# Fitting a helical minibinder to a CopG-family protein

The site posed a problem of mixed chemistry. Its leucines offered nonpolar surface for a binder to cover, but they lay among acidic side chains and backbone groups that are costly to bury without polar partners. The target was a CopG-family ribbon-helix-helix protein from the Rhizobium/Agrobacterium group. All structures and binding effects here were model predictions, and experiments might tell a different story.

Target sequence: MHLAENDNAATLTLVTNEETVARYRALRKQLDVESDAELVDLALEARDHSSLRTAANATQTKMATSLSLTLPRETLATLAEERMRTGKSYEETIREALRMLASLALSEPAFTAIELAS

Starting binder: SRILELVREILREIDGLSEEEIEEGLARRLREAARAADSPADEASVRWLAFVYQSFVNTRDVNGTKFLLRKLAEKIAR

Computed backbone of the complex, before any changes:
């Protein structure tokens, strides 16, 4: 984890898997969010409001891909509190939150495009 | 805005609807939103609402659907 910071925000560099980076980029585009903070905060909040149970995927890919996020102090404090409470790293917490949000927000668009046209 | 009102309508009634009624109400309002959209911001809102619809179809997660609708309403209202 590498921090480059000013008084109100820092850049968090996570080493994660390709799936998480792809999810991040797809969610960024799909939800039209304006900042890393907006997406991360949305993902963290989604965990509290979803009835979905994320089943553990048996297959894990290599943790070799970097994702850099510029996050405000408040978001970093939330991650730190989660780390103290759960023992999970920032990468793990964000990865799981993005997966939960993706299960809600990223869907095959085939129904929507056809139905709108009719 | 028209799309904001459509989102608020479903939020007001969703707790009293069956899953079938929620799906139908989302689909109807998505079509109405698409017809009403007349700006890039409106088009982005329609895309978001489409994913809320798709999410509900796939998950039947009423709480997750409400969460996404509330966040969409907040985003439009900004």
């Amino acid at each position: 984890m590498h921090l480059a910071e000013n008084d109100n925000a820092a850049t968090l560099t996570l080493v994660t898997n390709e799936e998480t980076v792809a999810r991040y980029r797809a969610l960024r585009k799909q939800l039209d969010v304006e900042s890393d903070a907006e997406l991360v905060d949305l993902a963290l909040e989604a965990r509290d409001h979803s009835s979905l149970r994320t089943a553990a995927n048996a297959t894990q890919t290599k943790m070799a891909t970097s994702l850099s996020l510029t996050l405000p102090r408040e978001t970093l404090a939330t991650l730190a509190e989660e780390r103290m409470r759960t023992g999970k790293s920032y990468e793990e917490t964000i990865r799981e939150a993005l997966r939960m949000l993706a299960s809600l927000a990223l869907s095959e668009p085939a129904f929507t495009a056809i139905e709108l046209a009719s | 805005s028209r799309i904001l009102e459509l989102v608020r309508e479903i939020l007001r009634e969703i707790d009293g609807l069956s899953e079938e009624e929620i799906e139908e109400g989302l689909a109807r309002r998505l079509r109405e939103a698409a017809r009403a959209a007349d700006s890039p911001a409106d088009e982005a809102s329609v895309r978001w609402l489409a994913f809320v619809y798709q999410s509900f179809v796939n998950t039947r997660d009423v709480n997750g659907t409400k969460f996404l609708l509330r966040k969409l309403a907040e985003k439009i209202a900004r």

The 78-residue binder met the target mainly through its third and fourth helices and the loop between them. Each mutant was made from the running best and compared with it. Replacements always refer to the binder.

## 1. Phe51Trp/Tyr53Leu/Leu68Asn

Predicted affinity fell sharply with Phe51Trp/Tyr53Leu/Leu68Asn, and no reliable complex emerged. Phe51 in helix 3 had rested against the target's Gln30 and Ala105, and Leu68 in helix 4 against its Leu104, while Tyr53 had no lasting contact. A bulkier ring or a polar amide on this largely nonpolar face could each have been responsible.

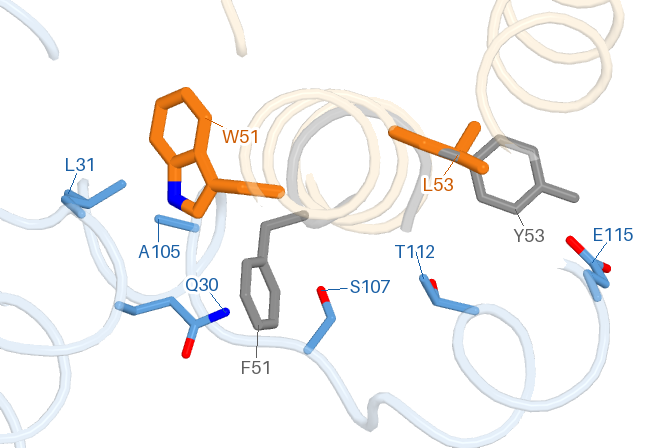
Phe51Trp/Tyr53Leu overlaid on the earlier complex near the target's Gln30, Leu31 and Ala105, with old side chains gray, new ones orange and target residues blue. In every panel, a dashed line is a polar contact in that particular model; only those that persist from model to model count as bonds in the text.

## 2. Arg31Gln/Lys75Glu

Arg31Gln/Lys75Glu ranked worse, with an uncertain binding mode. Arg31 in helix 2 had only grazed the target's Leu116, but Lys75 in helix 4 had formed a salt bridge with the target's Glu38 and a hydrogen bond to its Asp32 backbone. Glutamate could supply neither, making the charge reversal the likelier cause.

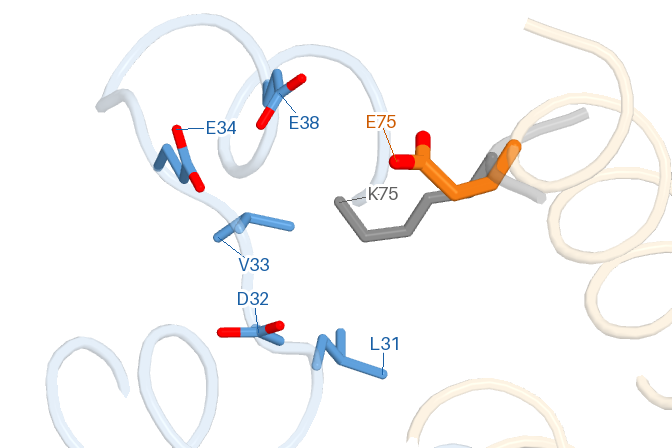
Lys75Glu with the target's Asp32, Glu34 and Glu38.

## 3. Trp48Tyr/Phe67Leu

The Trp48Tyr/Phe67Leu mutant was predicted to bind more weakly and could not be placed with confidence. Trp48 in helix 3 had covered the target's Leu31, and Phe67 in helix 4 had lain across its Leu42, Glu45, Ala46 and His49. Both side chains shrank, and leucine may have been a poor substitute for a flat ring on that broad patch.

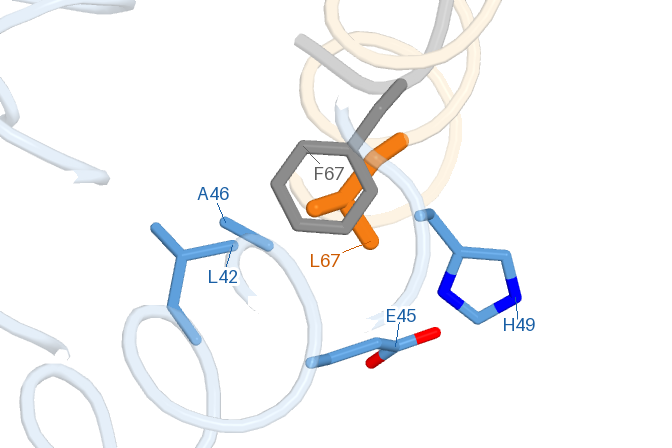
Phe67Leu with the target's Leu42, Glu45, Ala46 and His49.

## 4. Arg47Ser/Gln54Leu/Ser55Lys

Arg47Ser/Gln54Leu/Ser55Lys, all in helix 3, caused a large decrease in predicted affinity and left no dependable model of the complex. Arg47 had brushed the target's Gln30, and Gln54 had contacted its Ser107 and Phe111. Ser55 had sat against the target's Leu104 and hydrogen-bonded to its backbone, where a long, charged lysine may not have fitted.

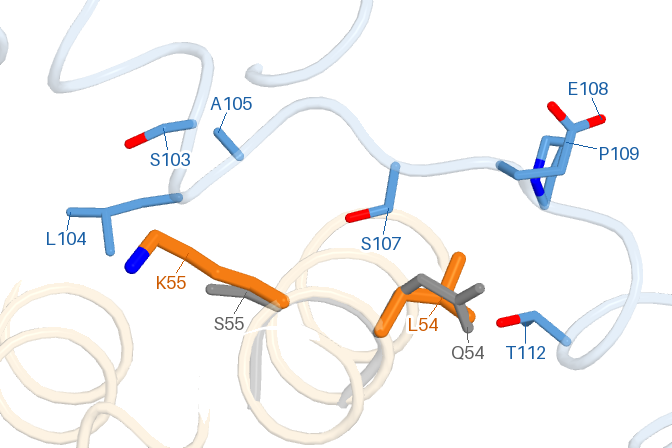
Gln54Leu/Ser55Lys overlaid on the earlier complex near the target's Leu104, Ala105 and Ser107.

## 5. Ala33Met/Ala50Glu

Predicted affinity rose greatly with Ala33Met/Ala50Glu, and this mutant became the running best. Neither position, in helices 2 and 3 respectively, touched the target consistently before or after. Elsewhere, Gln54 loosened its contact with the target's Ser107, and Asp61 lost a hydrogen bond to its Ser51. The contacts did not explain the gain, which may have arisen within the binder's own fold.

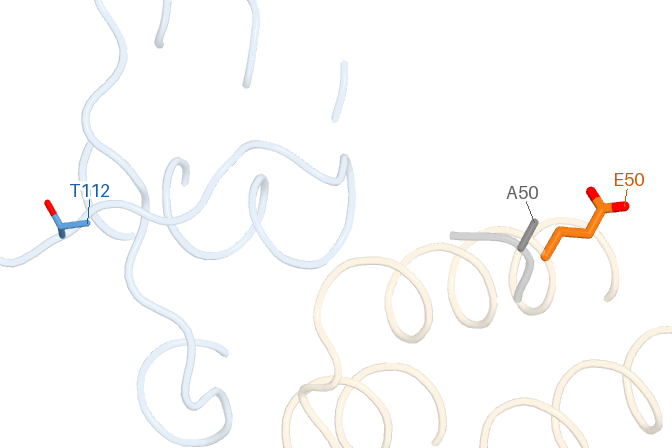
Ala50Glu with the target's Thr112.

## 6. Gly25Ala/Trp48Tyr

Gly25Ala/Trp48Tyr ranked far worse. Tyr48 lay against the target's Leu31 just as tryptophan had, and position 25 in helix 2 stayed clear of the interface. The contacts offered no explanation, although an added methyl group can disturb a fold where glycine allows close packing.

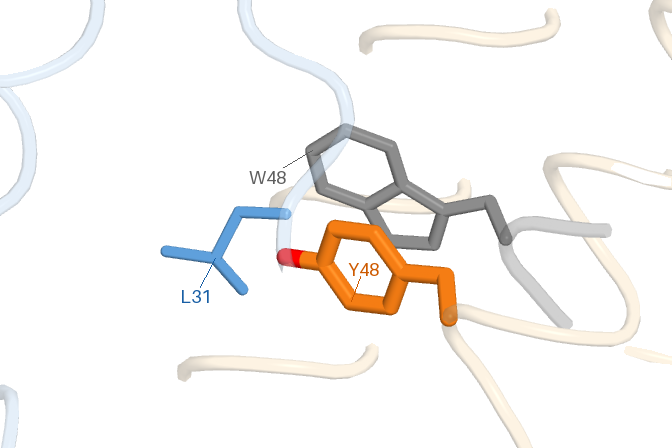
Trp48Tyr with the target's Leu31.

## 7. Trp48Tyr/Gln54Arg/Gly64Leu

The Trp48Tyr/Gln54Arg/Gly64Leu mutant was predicted to bind more tightly, and all three replacements were carried forward. Whereas Gln54 had only skimmed the target's Ser107, Arg54 hydrogen-bonded to its Gln30 and to the backbone of Ala105, against which it also rested. Leu64 in helix 4 kept glycine's backbone hydrogen bond to the target's His49 and added packing against its Ser50 and Leu104.

Longer polar reach and extra nonpolar burial were both plausible benefits, but their shares could not be separated. Tyr48 still covered the target's Leu31. Its presence here suggested that Phe67Leu and Gly25Ala had contributed to the earlier losses.

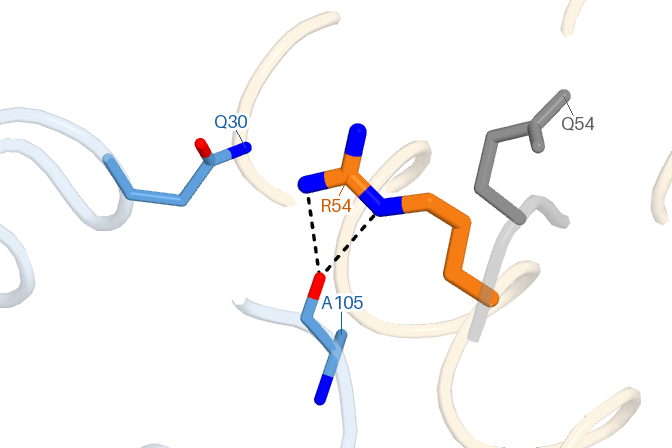
Gln54Arg with the target's Gln30 and Ala105.

## 8. Glu50Leu/Lys71Met

Glu50Leu/Lys71Met was predicted to diminish binding greatly. In helix 4, Met71 preserved lysine's contact with the target's Leu42 but lost the salt bridge to its Glu45, suggesting that the charge mattered as well as the aliphatic stem. However, Leu50 also gave up a faint contact with the target's Gln30 and removed a glutamate that had arrived with an earlier gain.

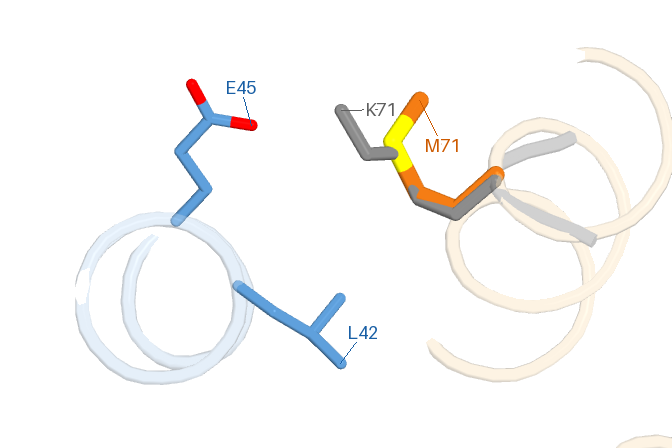
Lys71Met with the target's Leu42 and Glu45.

## 9. Arg47His/Lys75His

With Arg47His/Lys75His, predicted affinity dropped steeply and the binder's placement became uncertain. The backbone of Arg47 had hydrogen-bonded to the target's Gln30, while Lys75 had engaged its Asp32 and Glu38. Histidine, shorter and mostly neutral, was probably ill suited to that acidic patch. As with Lys75Glu, a loss accompanied removal of the positive charge.

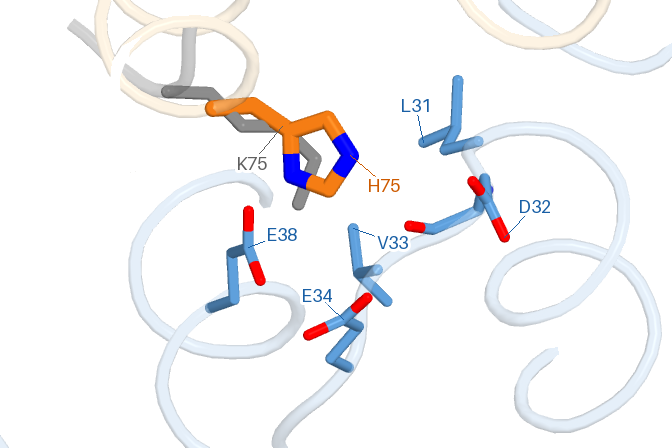
Lys75His with the target's Asp32, Glu34 and Glu38.

## 10. Ala44Asn/Asp61His/Leu68Met

Ala44Asn/Asp61His/Leu68Met ranked much worse and yielded no trustworthy complex. Ala44 in helix 3 had sat against the target's Asp32, the loop residue Asp61 had hydrogen-bonded to its Ser51 backbone, and Leu68 had lightly touched its Leu42. Crowding at position 44 or loss of the loop's hydrogen-bond acceptor could have accounted for the result.

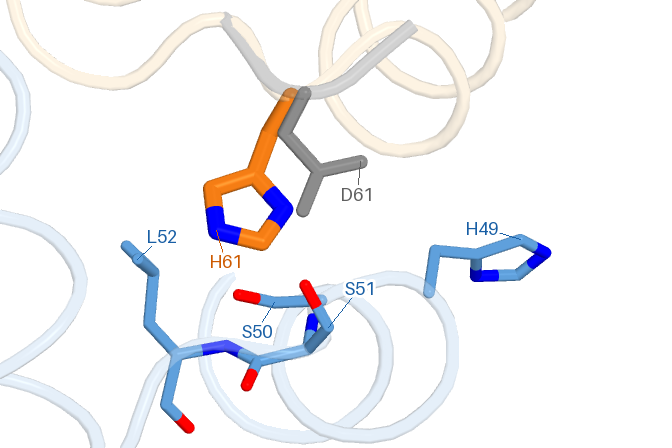
Asp61His overlaid on the earlier complex near the target's Ser50, Ser51 and Leu52.

## 11. Thr59Glu/Asp61Glu/Leu64Gln

Thr59Glu/Asp61Glu/Leu64Gln was predicted to bind far more weakly, with no well-defined binding mode. Thr59, at the end of helix 3, had contacted the target's Leu52, and Leu64 its Ser50 and Leu104, so both replacements brought more polar groups toward leucines. Glu61 kept the charge, but its extra length may have spoiled the hydrogen bond to the target's Ser51 backbone.

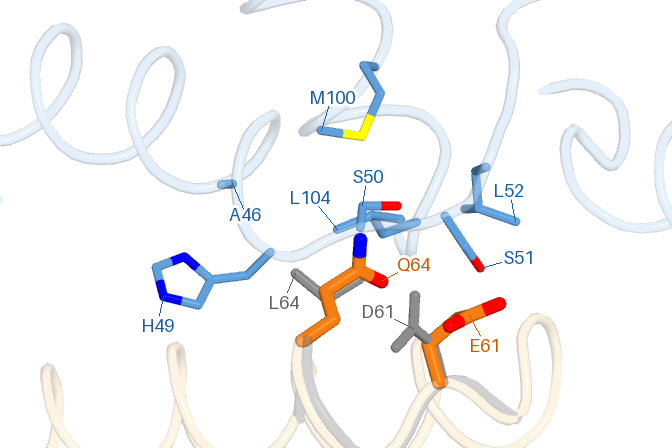
Leu64Gln/Asp61Glu overlaid on the earlier complex near the target's His49, Ser50, Ser51 and Leu104.

## 12. Phe51Leu/Leu64His/Phe67Tyr

Predicted affinity decreased markedly for Phe51Leu/Leu64His/Phe67Tyr, which could not be reliably positioned. By now Phe51 was nestled among the target's Leu27, Gln30, Leu31, Leu101, Leu104, Ala105 and Leu106, a pocket that leucine would probably underfill. His64 brought polarity toward the target's Leu104, and Tyr67 added a hydroxyl to the ring that had covered its Leu42 and Ala46. Any of these could have hurt.

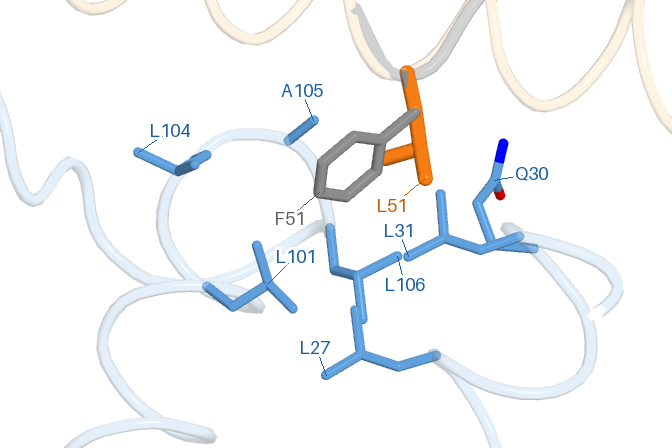
Phe51Leu overlaid on the earlier complex among the target's Leu27, Leu31, Leu101 and Leu104.

## 13. Ile10Leu/Leu17Met

Ile10Leu/Leu17Met left predicted affinity essentially unchanged and was not kept. These conservative replacements, in helix 1 and the following loop, lay away from the target. The binder's terminal Arg78 gained a salt bridge to the target's Glu38, without evident benefit.

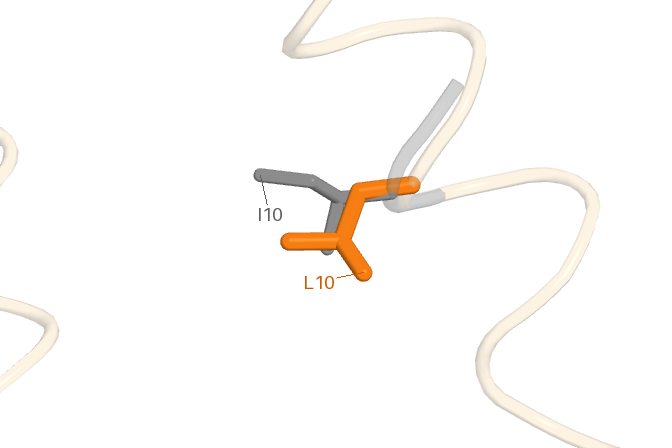
Ile10Leu, with no target residue close enough to be drawn.

## 14. Ser55Asp/Asn63Gln

Ser55Asp/Asn63Gln was predicted to diminish binding severely, and the arrangement of the two chains became doubtful. Asn63 in helix 4 had made only glancing contact with the target's His49, whereas Ser55 had sat against its Leu104. Together with Ser55Lys, this suggested that position 55 disfavored larger, charged side chains, although neither was tested alone.

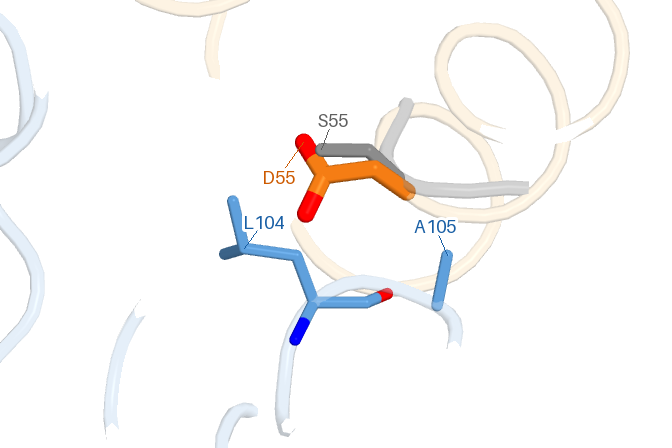
Ser55Asp overlaid on the earlier complex beside the target's Leu104 and Ala105.

## 15. Phe51Trp/Arg54His

Phe51Trp/Arg54His ranked far worse, and the binder shifted on the target. Trp51 retained contact with the target's Leu31, Leu101, Leu104 and Ala105 but lost Leu27, Gln30 and Leu106. His54 only grazed the target's Leu104, forfeiting arginine's hydrogen bonds to Gln30 and Ala105.

Hydrogen bonds from the binder's Arg47 to the target's Gln30, and from the binder's Asn58 to the target's Leu104 backbone, also disappeared. The larger ring may have unseated helix 3, or histidine may have been too short to hold it.

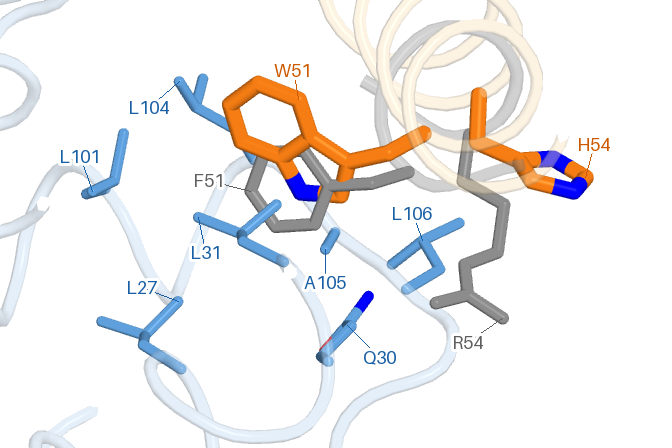
Phe51Trp/Arg54His with the target's Leu27, Gln30, Leu31, Leu104 and Ala105.

## 16. Ala34Gln/Val52Ile

Predicted affinity increased with Ala34Gln/Val52Ile, which became the running best. Neither position, in helices 2 and 3 respectively, had a persistent target contact before or after, and Phe51 lost its contact with the target's Leu106. The interface did not account for the gain; better packing within the binder was one possibility.

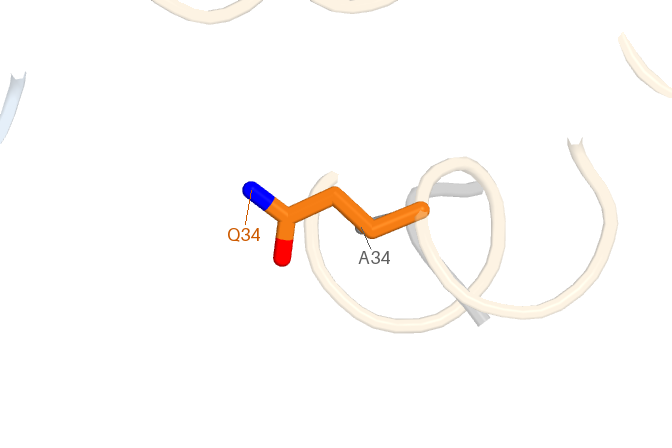
Ala34Gln, with no target residue near enough to be shown.

## 17. Glu23Arg/Ser45Ala

Glu23Arg/Ser45Ala ranked about level with the running best and was not adopted. Neither site, in helices 2 and 3 respectively, engaged the target with either side chain. Phe51 regained the target's Leu106, again suggesting that this particular contact counted for little.

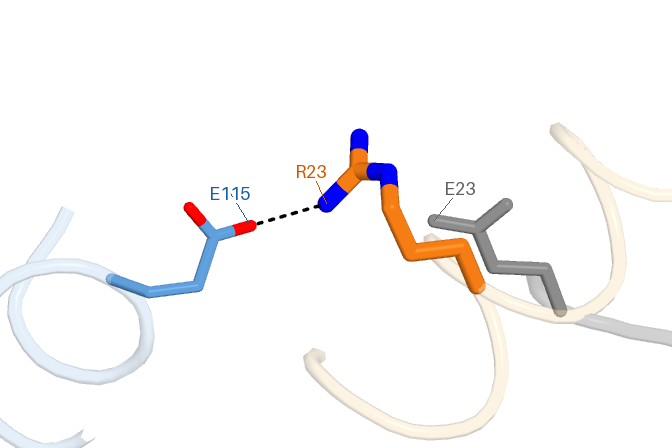
Glu23Arg with the target's Glu115.

## What this target wants from a binder

The best design overall was mutant 16, carrying Ala33Met/Ala34Gln/Trp48Tyr/Ala50Glu/Val52Ile/Gln54Arg/Gly64Leu. It ranked far better than the starting binder, and its interface was predicted with confidence.

Final binder: SRILELVREILREIDGLSEEEIEEGLARRLREMQRAADSPADEASVRYLEFIYRSFVNTRDVNLTKFLLRKLAEKIAR

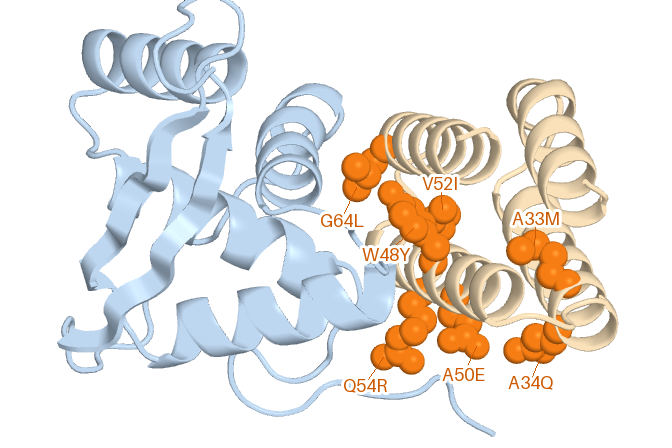
The whole final complex, with the target pale blue, the binder pale orange and side chains that differ from the start shown as orange spheres.

The predictions favored a well-fitted nonpolar center on helices 3 and 4. Phe51 filled the pocket around the target's Leu27, Leu31, Leu101 and Leu104, and Phe67 lay across its Leu42, Glu45, Ala46 and His49. An aromatic residue at position 48 covered the target's Leu31, while Leu64 and a small, neutral Ser55 met its Leu104.

Around that center, the predictions favored long, basic side chains: Lys71 for the target's Glu45, Lys75 for its Asp32 backbone and Glu38, and Arg54 for its Ala105 backbone. Arg47 and Asn58 added hydrogen bonds to the backbone of the target's Lys29 and Leu104, respectively. Met33, Gln34, Glu50 and Ile52 accompanied gains without steady target contacts, so the binder's own fold may also have mattered.

The predictions argued against resizing Phe51 or Phe67, placing charge at position 55 or a polar side chain at 64, replacing Asp61, and removing the positive charge at 54, 71 or 75. Because every mutant combined replacements, these preferences remained inferences about the individual positions.